Designing a minibinder against an Aggregatilinea response regulator

The site on this Aggregatilinea response regulator poses a mixed chemical problem. Leucines lie among charged side chains on a helical surface, beside a loop that offers backbone hydrogen-bonding groups. A binder has to cover the nonpolar surface while accommodating the polar groups around it. All structures and binding outcomes here come from prediction, and none is measured.

Target sequence, possibly one domain of the protein: MLKVERMATILIIEDELVLQRTLRRLLELEGHIVIAADNGIHGVKAAQEHKPDLIFCDIRMPALDGYGTLARLQQSQATASIPFVFMTAKASRTDIEQGLSLGIDNYLTKPFEASELLTIVNDKLYPG

Starting binder, 64 residues: NDEGLTPTQRSSARMLRIVEAGDRLAVKFGLTQEQKRNLVRGVLSQPAKEQEELAEIMEEIVNQ

Co-folded model of the target and the binder:
Amino acid sequence: MLKVERMATILIIEDELVLQRTLRRLLELEGHIVIAADNGIHGVKAAQEHKPDLIFCDIRMPALDGYGTLARLQQSQATASIPFVFMTAKASRTDIEQGLSLGIDNYLTKPFEASELLTIVNDKLYPG
Amino acid sequence: NDEGLTPTQRSSARMLRIVEAGDRLAVKFGLTQEQKRNLVRGVLSQPAKEQEELAEIMEEIVNQ
């Protein structure tokens, strides 16, 4: 059976603008719609409004960090089931333990190559 | 090390440079979206050092 390429809506929550733009451009190249938010508070609102198919979120952000962002999304049934991937430069022991307690099994480690990003996207959007 | 950039900043800037050069090549040479995607994916699949060299070549071609 011929597999048909499917467009998805992906939310990027990242406060560093060059990285945010890089992620947007890489995912748009692949044909996805990208919503970007520059902080966790705007990210929660964007997820509620757009109901993306996948969320990438930096752990370390001012004010509302990645864990706070995830916690707020988990408070609503409308957003709790959206696949969520943390982005991190270096996961501390506490970060790993906290992520496991929240059911997070995939991280995108920074710096990353385009192939690493796209592998995670495909795995989360097209399981099987 | 480029101008005090973190490793993430260097990697992000390199990838963005390649995608943007691909956009410009697509305009200059009339590439379809699929042709552009395949070109840029091909470059991004190389080791980082080769990506930097290819980005320079792409930009030289665009600016001719």

Binder helix 1 runs past the target's K110 to E113 loop and its helical residues L19, R21, T22 and R25. Helix 2 meets target L29, E30 and A114, and helix 3 reaches target E113. Every swap is made in the binder and compared with the current lead, initially the starting design.

Round 1. T8D+E20W changes helix 1, where T8 packs against target K110 and E20 forms a salt bridge with target R21. All told, the variant is predicted to bind much more weakly. No reliable pose emerges. Losing the charge pair or adding tryptophan's bulk could be responsible, as could the aspartate.

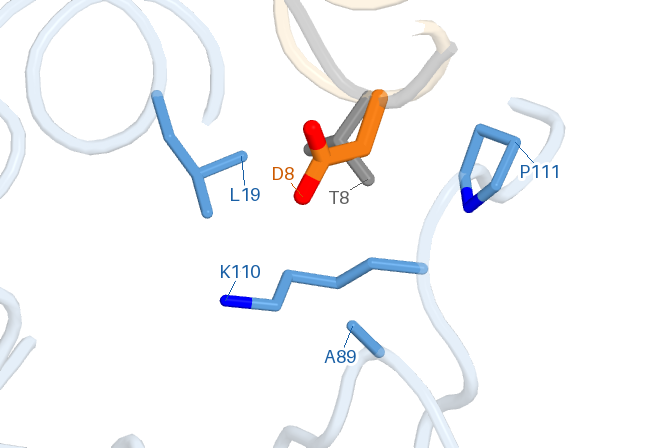
T8D near target L19, K110 and P111, with the old side chain gray, the new one orange and target residues blue. Dashes in these pictures mark polar contacts in a single prediction; the description keeps to bonds found in a majority of the models.

Round 2. M15Q+R37K alters both main helices. M15 lies against target T22, L26 and F112 to A114, while R37 touches target L29 and E30 and hydrogen-bonds to the L29 backbone. The modelled interaction loses a great deal of strength, and its geometry is uncertain. Glutamine is less hydrophobic than methionine and lysine lacks arginine's broad guanidinium group, so either could matter.

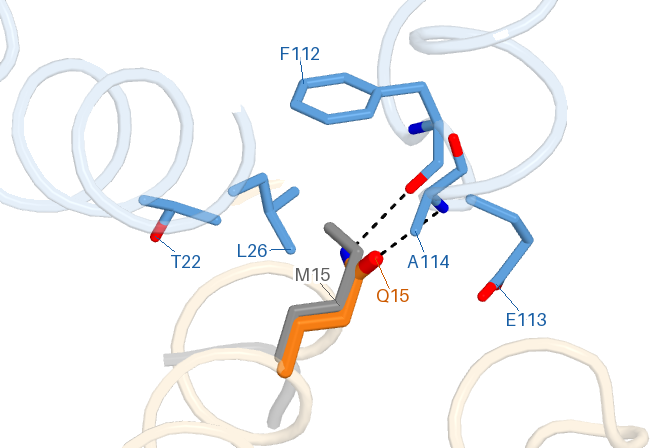
M15Q with target T22, L26, F112, E113 and A114.

Round 3. L31M+G42A changes a loop residue and a helix 2 residue, neither in steady contact with the target. The pair enhances predicted affinity and becomes the current lead. The new residues make no steady contact either. Alanine favors a helix more than glycine does, so a firmer fold is plausible, though M31 may contribute.

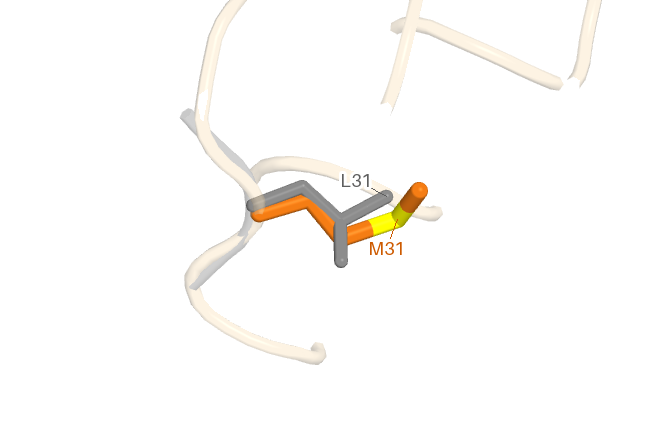
L31M, with no target residue close enough to draw.

Round 4. P7F+S12V edits helix 1. P7 rests on target P111, and S12 touches target L19 while its backbone hydrogen-bonds to target T22. This variant is expected to bind far more weakly. It has no convincing placement, perhaps because an aromatic ring or a branched side chain crowds the helix's close approach.

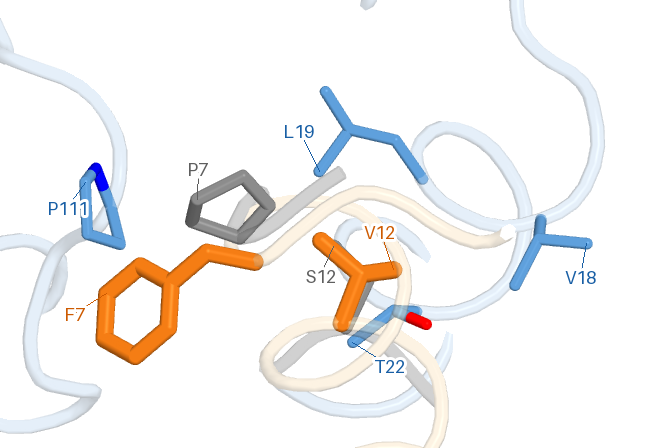
S12V and P7F near target V18, L19, T22 and P111.

Round 5. T8Y+R41Y replaces the threonine against target K110 and the helix 2 arginine paired with target E30. The computed interaction falls far below the current lead's. Y8 touches target K110 and P111, and Y41 spreads over target L29, E30, A114 and L118. However, the E30 salt bridge is gone, as is the one between binder R14 and target E113. Broader packing apparently does not repay these losses.

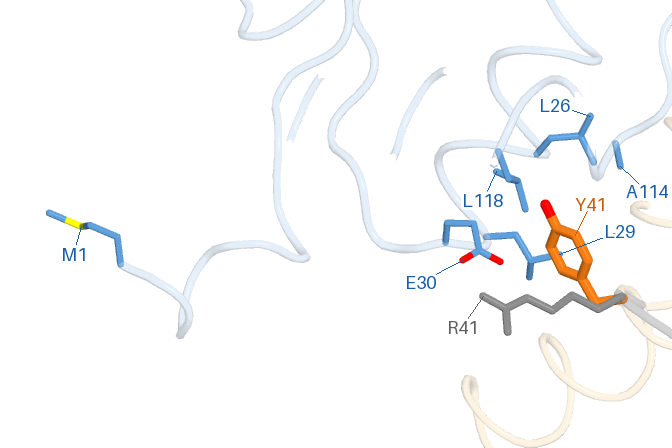
R41Y with target L26, L29, E30, A114 and L118.

Round 6. M15Q+E50I changes the methionine now touching target T22, F112 and A114, plus a helix 3 glutamate with no steady target contact. The swaps raise predicted affinity and are carried forward. Q15 hydrogen-bonds to the backbone of target F112 and A114 and packs against E113, while I50 stays off the interface. Binder S12 gains packing on target T22, and R37 loses its backbone hydrogen bond. The amide seems well suited to the loop, though its effect is not isolated. The loss in round 2 may therefore reflect R37K or the earlier background.

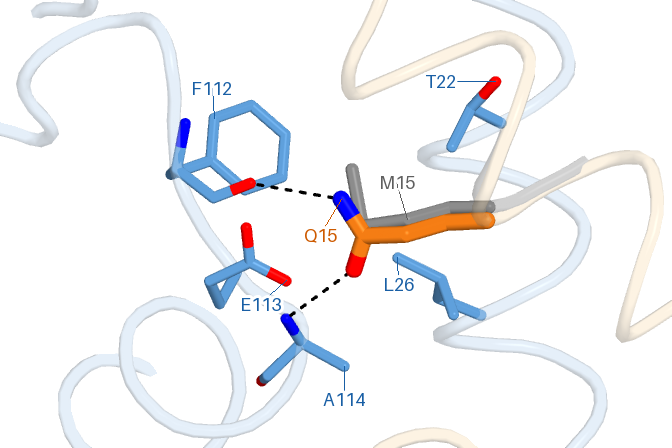
M15Q beside target T22, L26 and F112 to A114.

Round 7. S12Q+V19W enlarges two helix 1 residues: S12, against target L19 and T22, and V19, against target R25. Overall, predicted binding is much weaker. With no dependable pose to inspect, crowding at either position is only a guess.

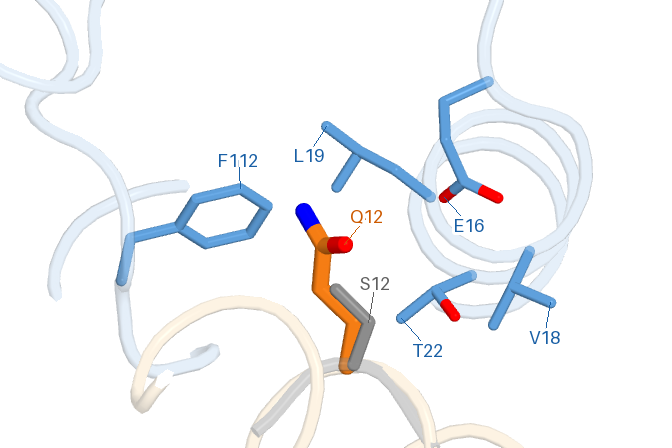
S12Q laid onto the earlier design's pose, near target V18, L19, T22 and F112.

Round 8. T8S+R37N shortens T8, now against target K110 and P111, and R37, against target L29 and E30. The modelled interaction weakens sharply. S8 keeps only P111 and N37 only L29. Binder R41 picks up target L29, but binder L16 slips off target T22. The smaller side chains probably cover too little of the site.

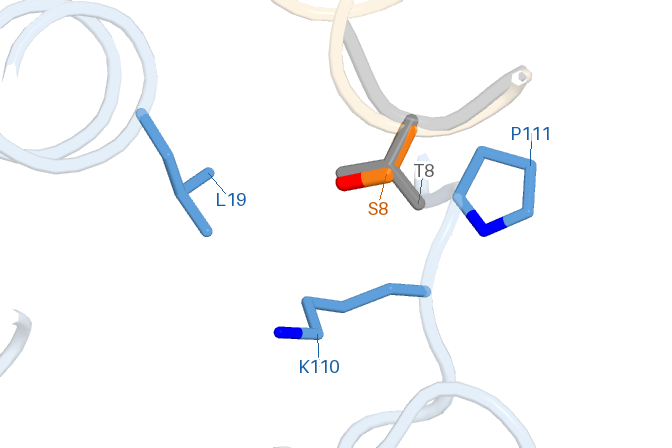
T8S with target L19, K110 and P111.

Round 9. R14L+L16K changes the helix 1 arginine paired with target E113 and the leucine lying on target R21, T22 and R25. The swaps greatly reduce predicted affinity, and no pose is trustworthy. Leucine cannot form the salt bridge, and lysine would put positive charge beside two target arginines, so both are plausible causes.

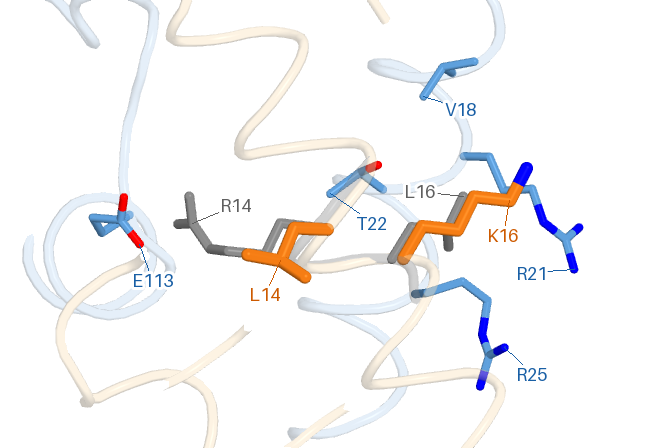
L16K and R14L laid onto the earlier design's pose, with target R21, T22, R25 and E113.

Round 10. D23F+L44F replaces the helix 1 aspartate paired with target R25 and the helix 2 leucine against target A114. The variant is computed to bind far more weakly. It finds no clear placement. F23 gives up a charge pair, and F44 may fit poorly where leucine sat.

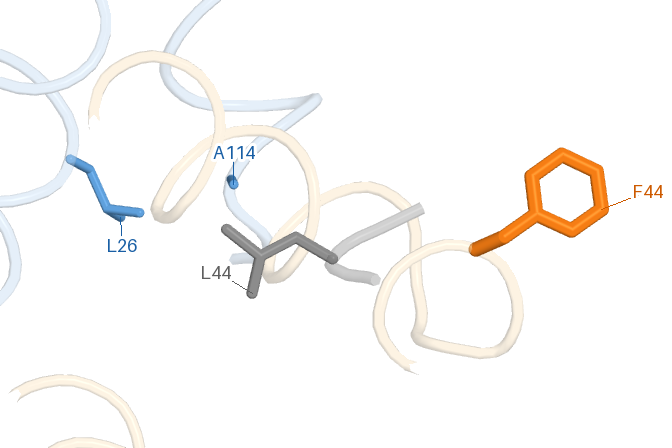
L44F laid onto the earlier design's pose, near target L26 and A114.

Round 11. A21L+A42S changes alanines in helices 1 and 2, neither steadily touching the target. The predicted interaction loses much of its strength. Both positions remain out of contact. Binder R37 even regains its backbone hydrogen bond, and binder K36 moves away from the like charge of target R25. The contacts do not explain the loss, which may arise within the binder's fold.

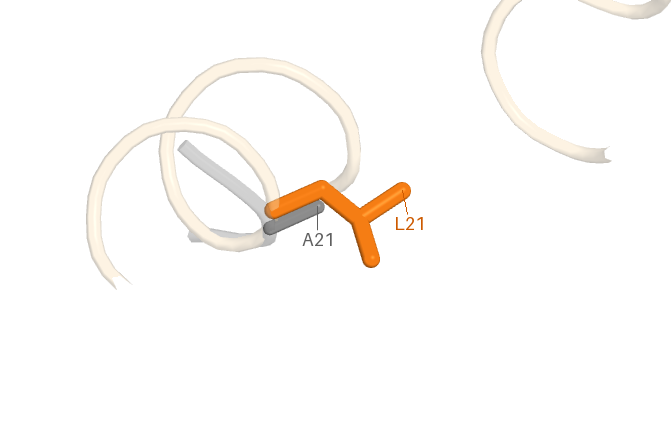
A21L, with no target residue within drawing range.

Round 12. D23N+K36I neutralizes two binder residues near target R25: D23, its salt-bridge partner, and K36 in helix 2, a like charge. The pair cuts predicted affinity steeply and leaves the pose unresolved. Any relief from repulsion seems insufficient. As in round 10, losing the carboxylate is a likely but unisolated cause.

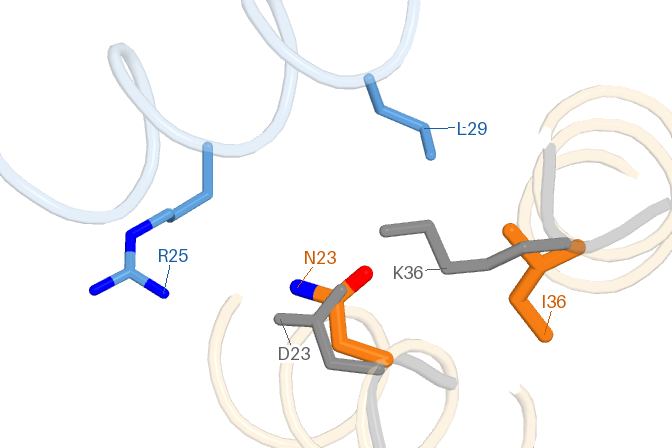
K36I and D23N beside target R25 and L29.

Round 13. S11V+R37E changes the helix 1 serine that hydrogen-bonds to the target F112 backbone, and the arginine against target L29 and E30. In all, the variant is expected to bind much more weakly. No credible pose results. Valine lacks the hydroxyl, and glutamate could repel target E30.

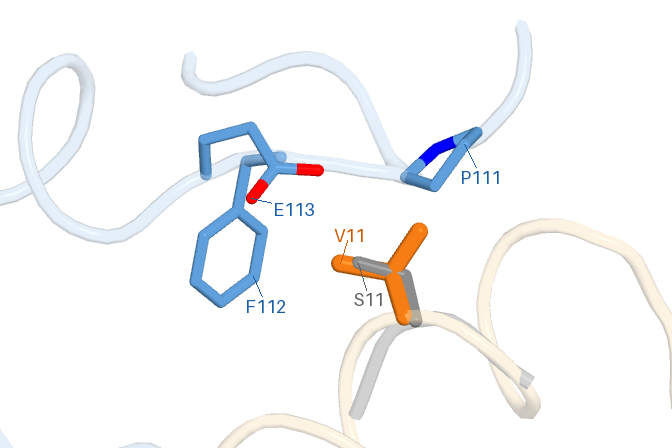
S11V laid onto the earlier design's pose, with target P111, F112 and E113.

Round 14. R37N+Q51M again replaces the arginine on target L29 and E30, along with a helix 3 glutamine that grazes target E113. The computed interaction is far weaker than the current lead's. N37 touches target L29 and hydrogen-bonds to its backbone but misses E30, while M51 still only brushes E113. Binder R14 and Q15 both lose their hold on target E113, which may account for the drop.

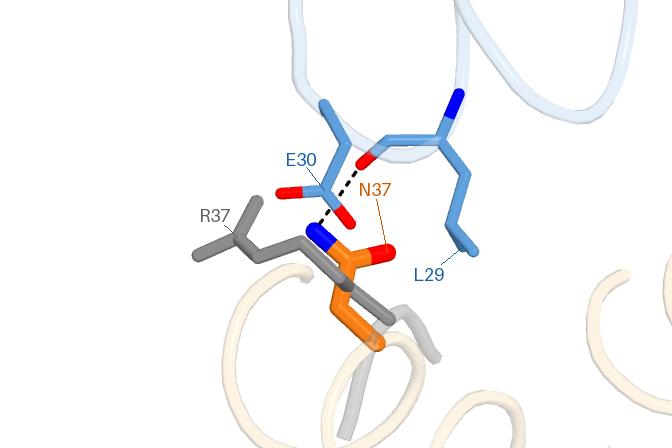
R37N with target L29 and E30.

Round 15. T8Y+R14H changes the threonine against target K110 and P111 and the arginine paired with target E113. The swaps lower predicted affinity by a wide margin, with no settled pose. Histidine is shorter and mostly neutral, so it probably cannot sustain the salt bridge. Y8 also appeared in round 5 and may share the blame.

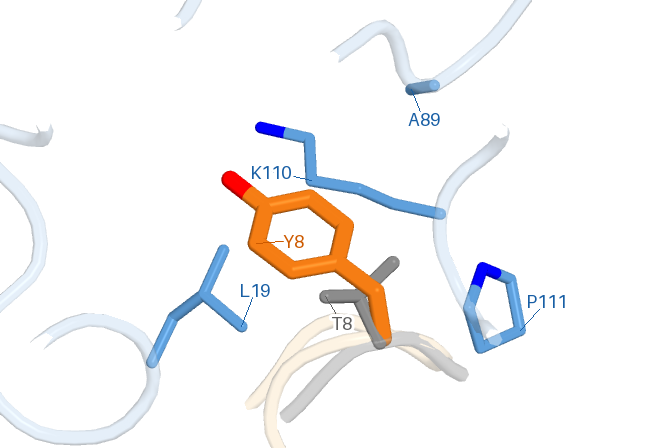
T8Y near target L19, K110 and P111.

Round 16. L44H+Q51H replaces the leucine on target A114 and the glutamine at the edge of target E113. The variant is predicted to bind far more weakly. Its placement is uncertain. A polar ring may suit the alanine contact poorly, although H51 could also be at fault.

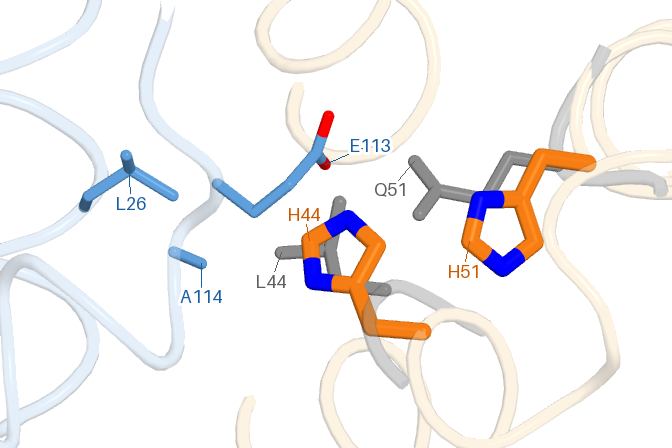
L44H and Q51H laid onto the earlier design's pose, near target L26, E113 and A114.

Round 17. A13R+E60R changes a helix 1 alanine that skims target V18 and a helix 3 glutamate with no steady target contact. The modelled interaction gains strength, and the variant becomes the current lead. R13 still only skims V18 and R60 stays clear, while binder R37 recovers its hydrogen bond to the target L29 backbone. The benefit may be indirect, through charge or helix positioning.

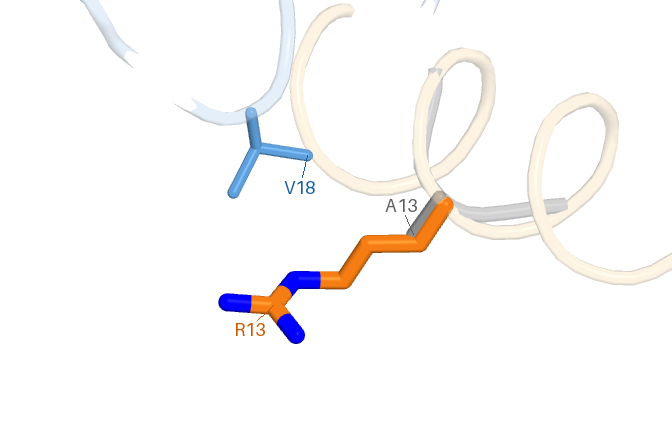
A13R beside target V18.

The best design overall carries A13R+M15Q+L31M+G42A+E50I+E60R. It has a confidently modelled interface and is predicted to bind far more strongly than the start.

Final binder: NDEGLTPTQRSSRRQLRIVEAGDRLAVKFGMTQEQKRNLVRAVLSQPAKIQEELAEIMERIVNQ

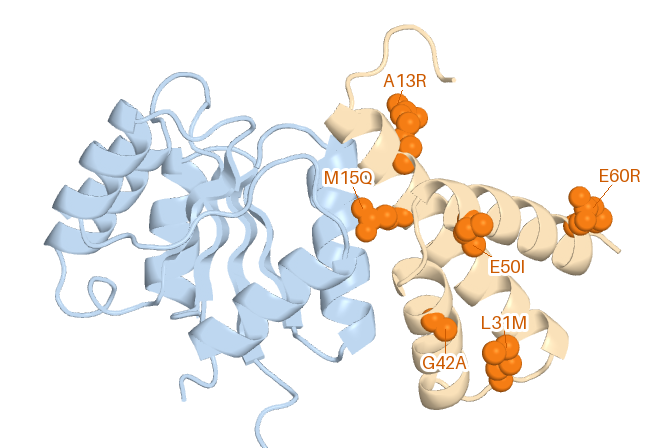
The final complex, with the target pale blue, the binder pale orange and side chains that differ from the start as orange spheres.

The predictions favor a binder whose helix 1 fits closely along the target loop, with compact P7, T8 and S12 and with S11 and Q15 hydrogen-bonding to the target backbone. They favor complementary charges: binder R14 to target E113, D23 to target R25 and R41 to target E30. Aliphatic side chains supply much of the packing, with binder L16 and V19 against target R25, V40 on target L29 and L44 on target A114. Binder R37 adds a backbone hydrogen bond at target L29, and Q51 a hydrogen bond to target E113.

The predictions disfavor removing those charge pairs, replacing R37 or putting aromatic rings at contact positions. Since swaps always come in pairs, these are patterns rather than verdicts on single residues. Positions outside the interface also deserve attention, because changes there move predicted binding in both directions.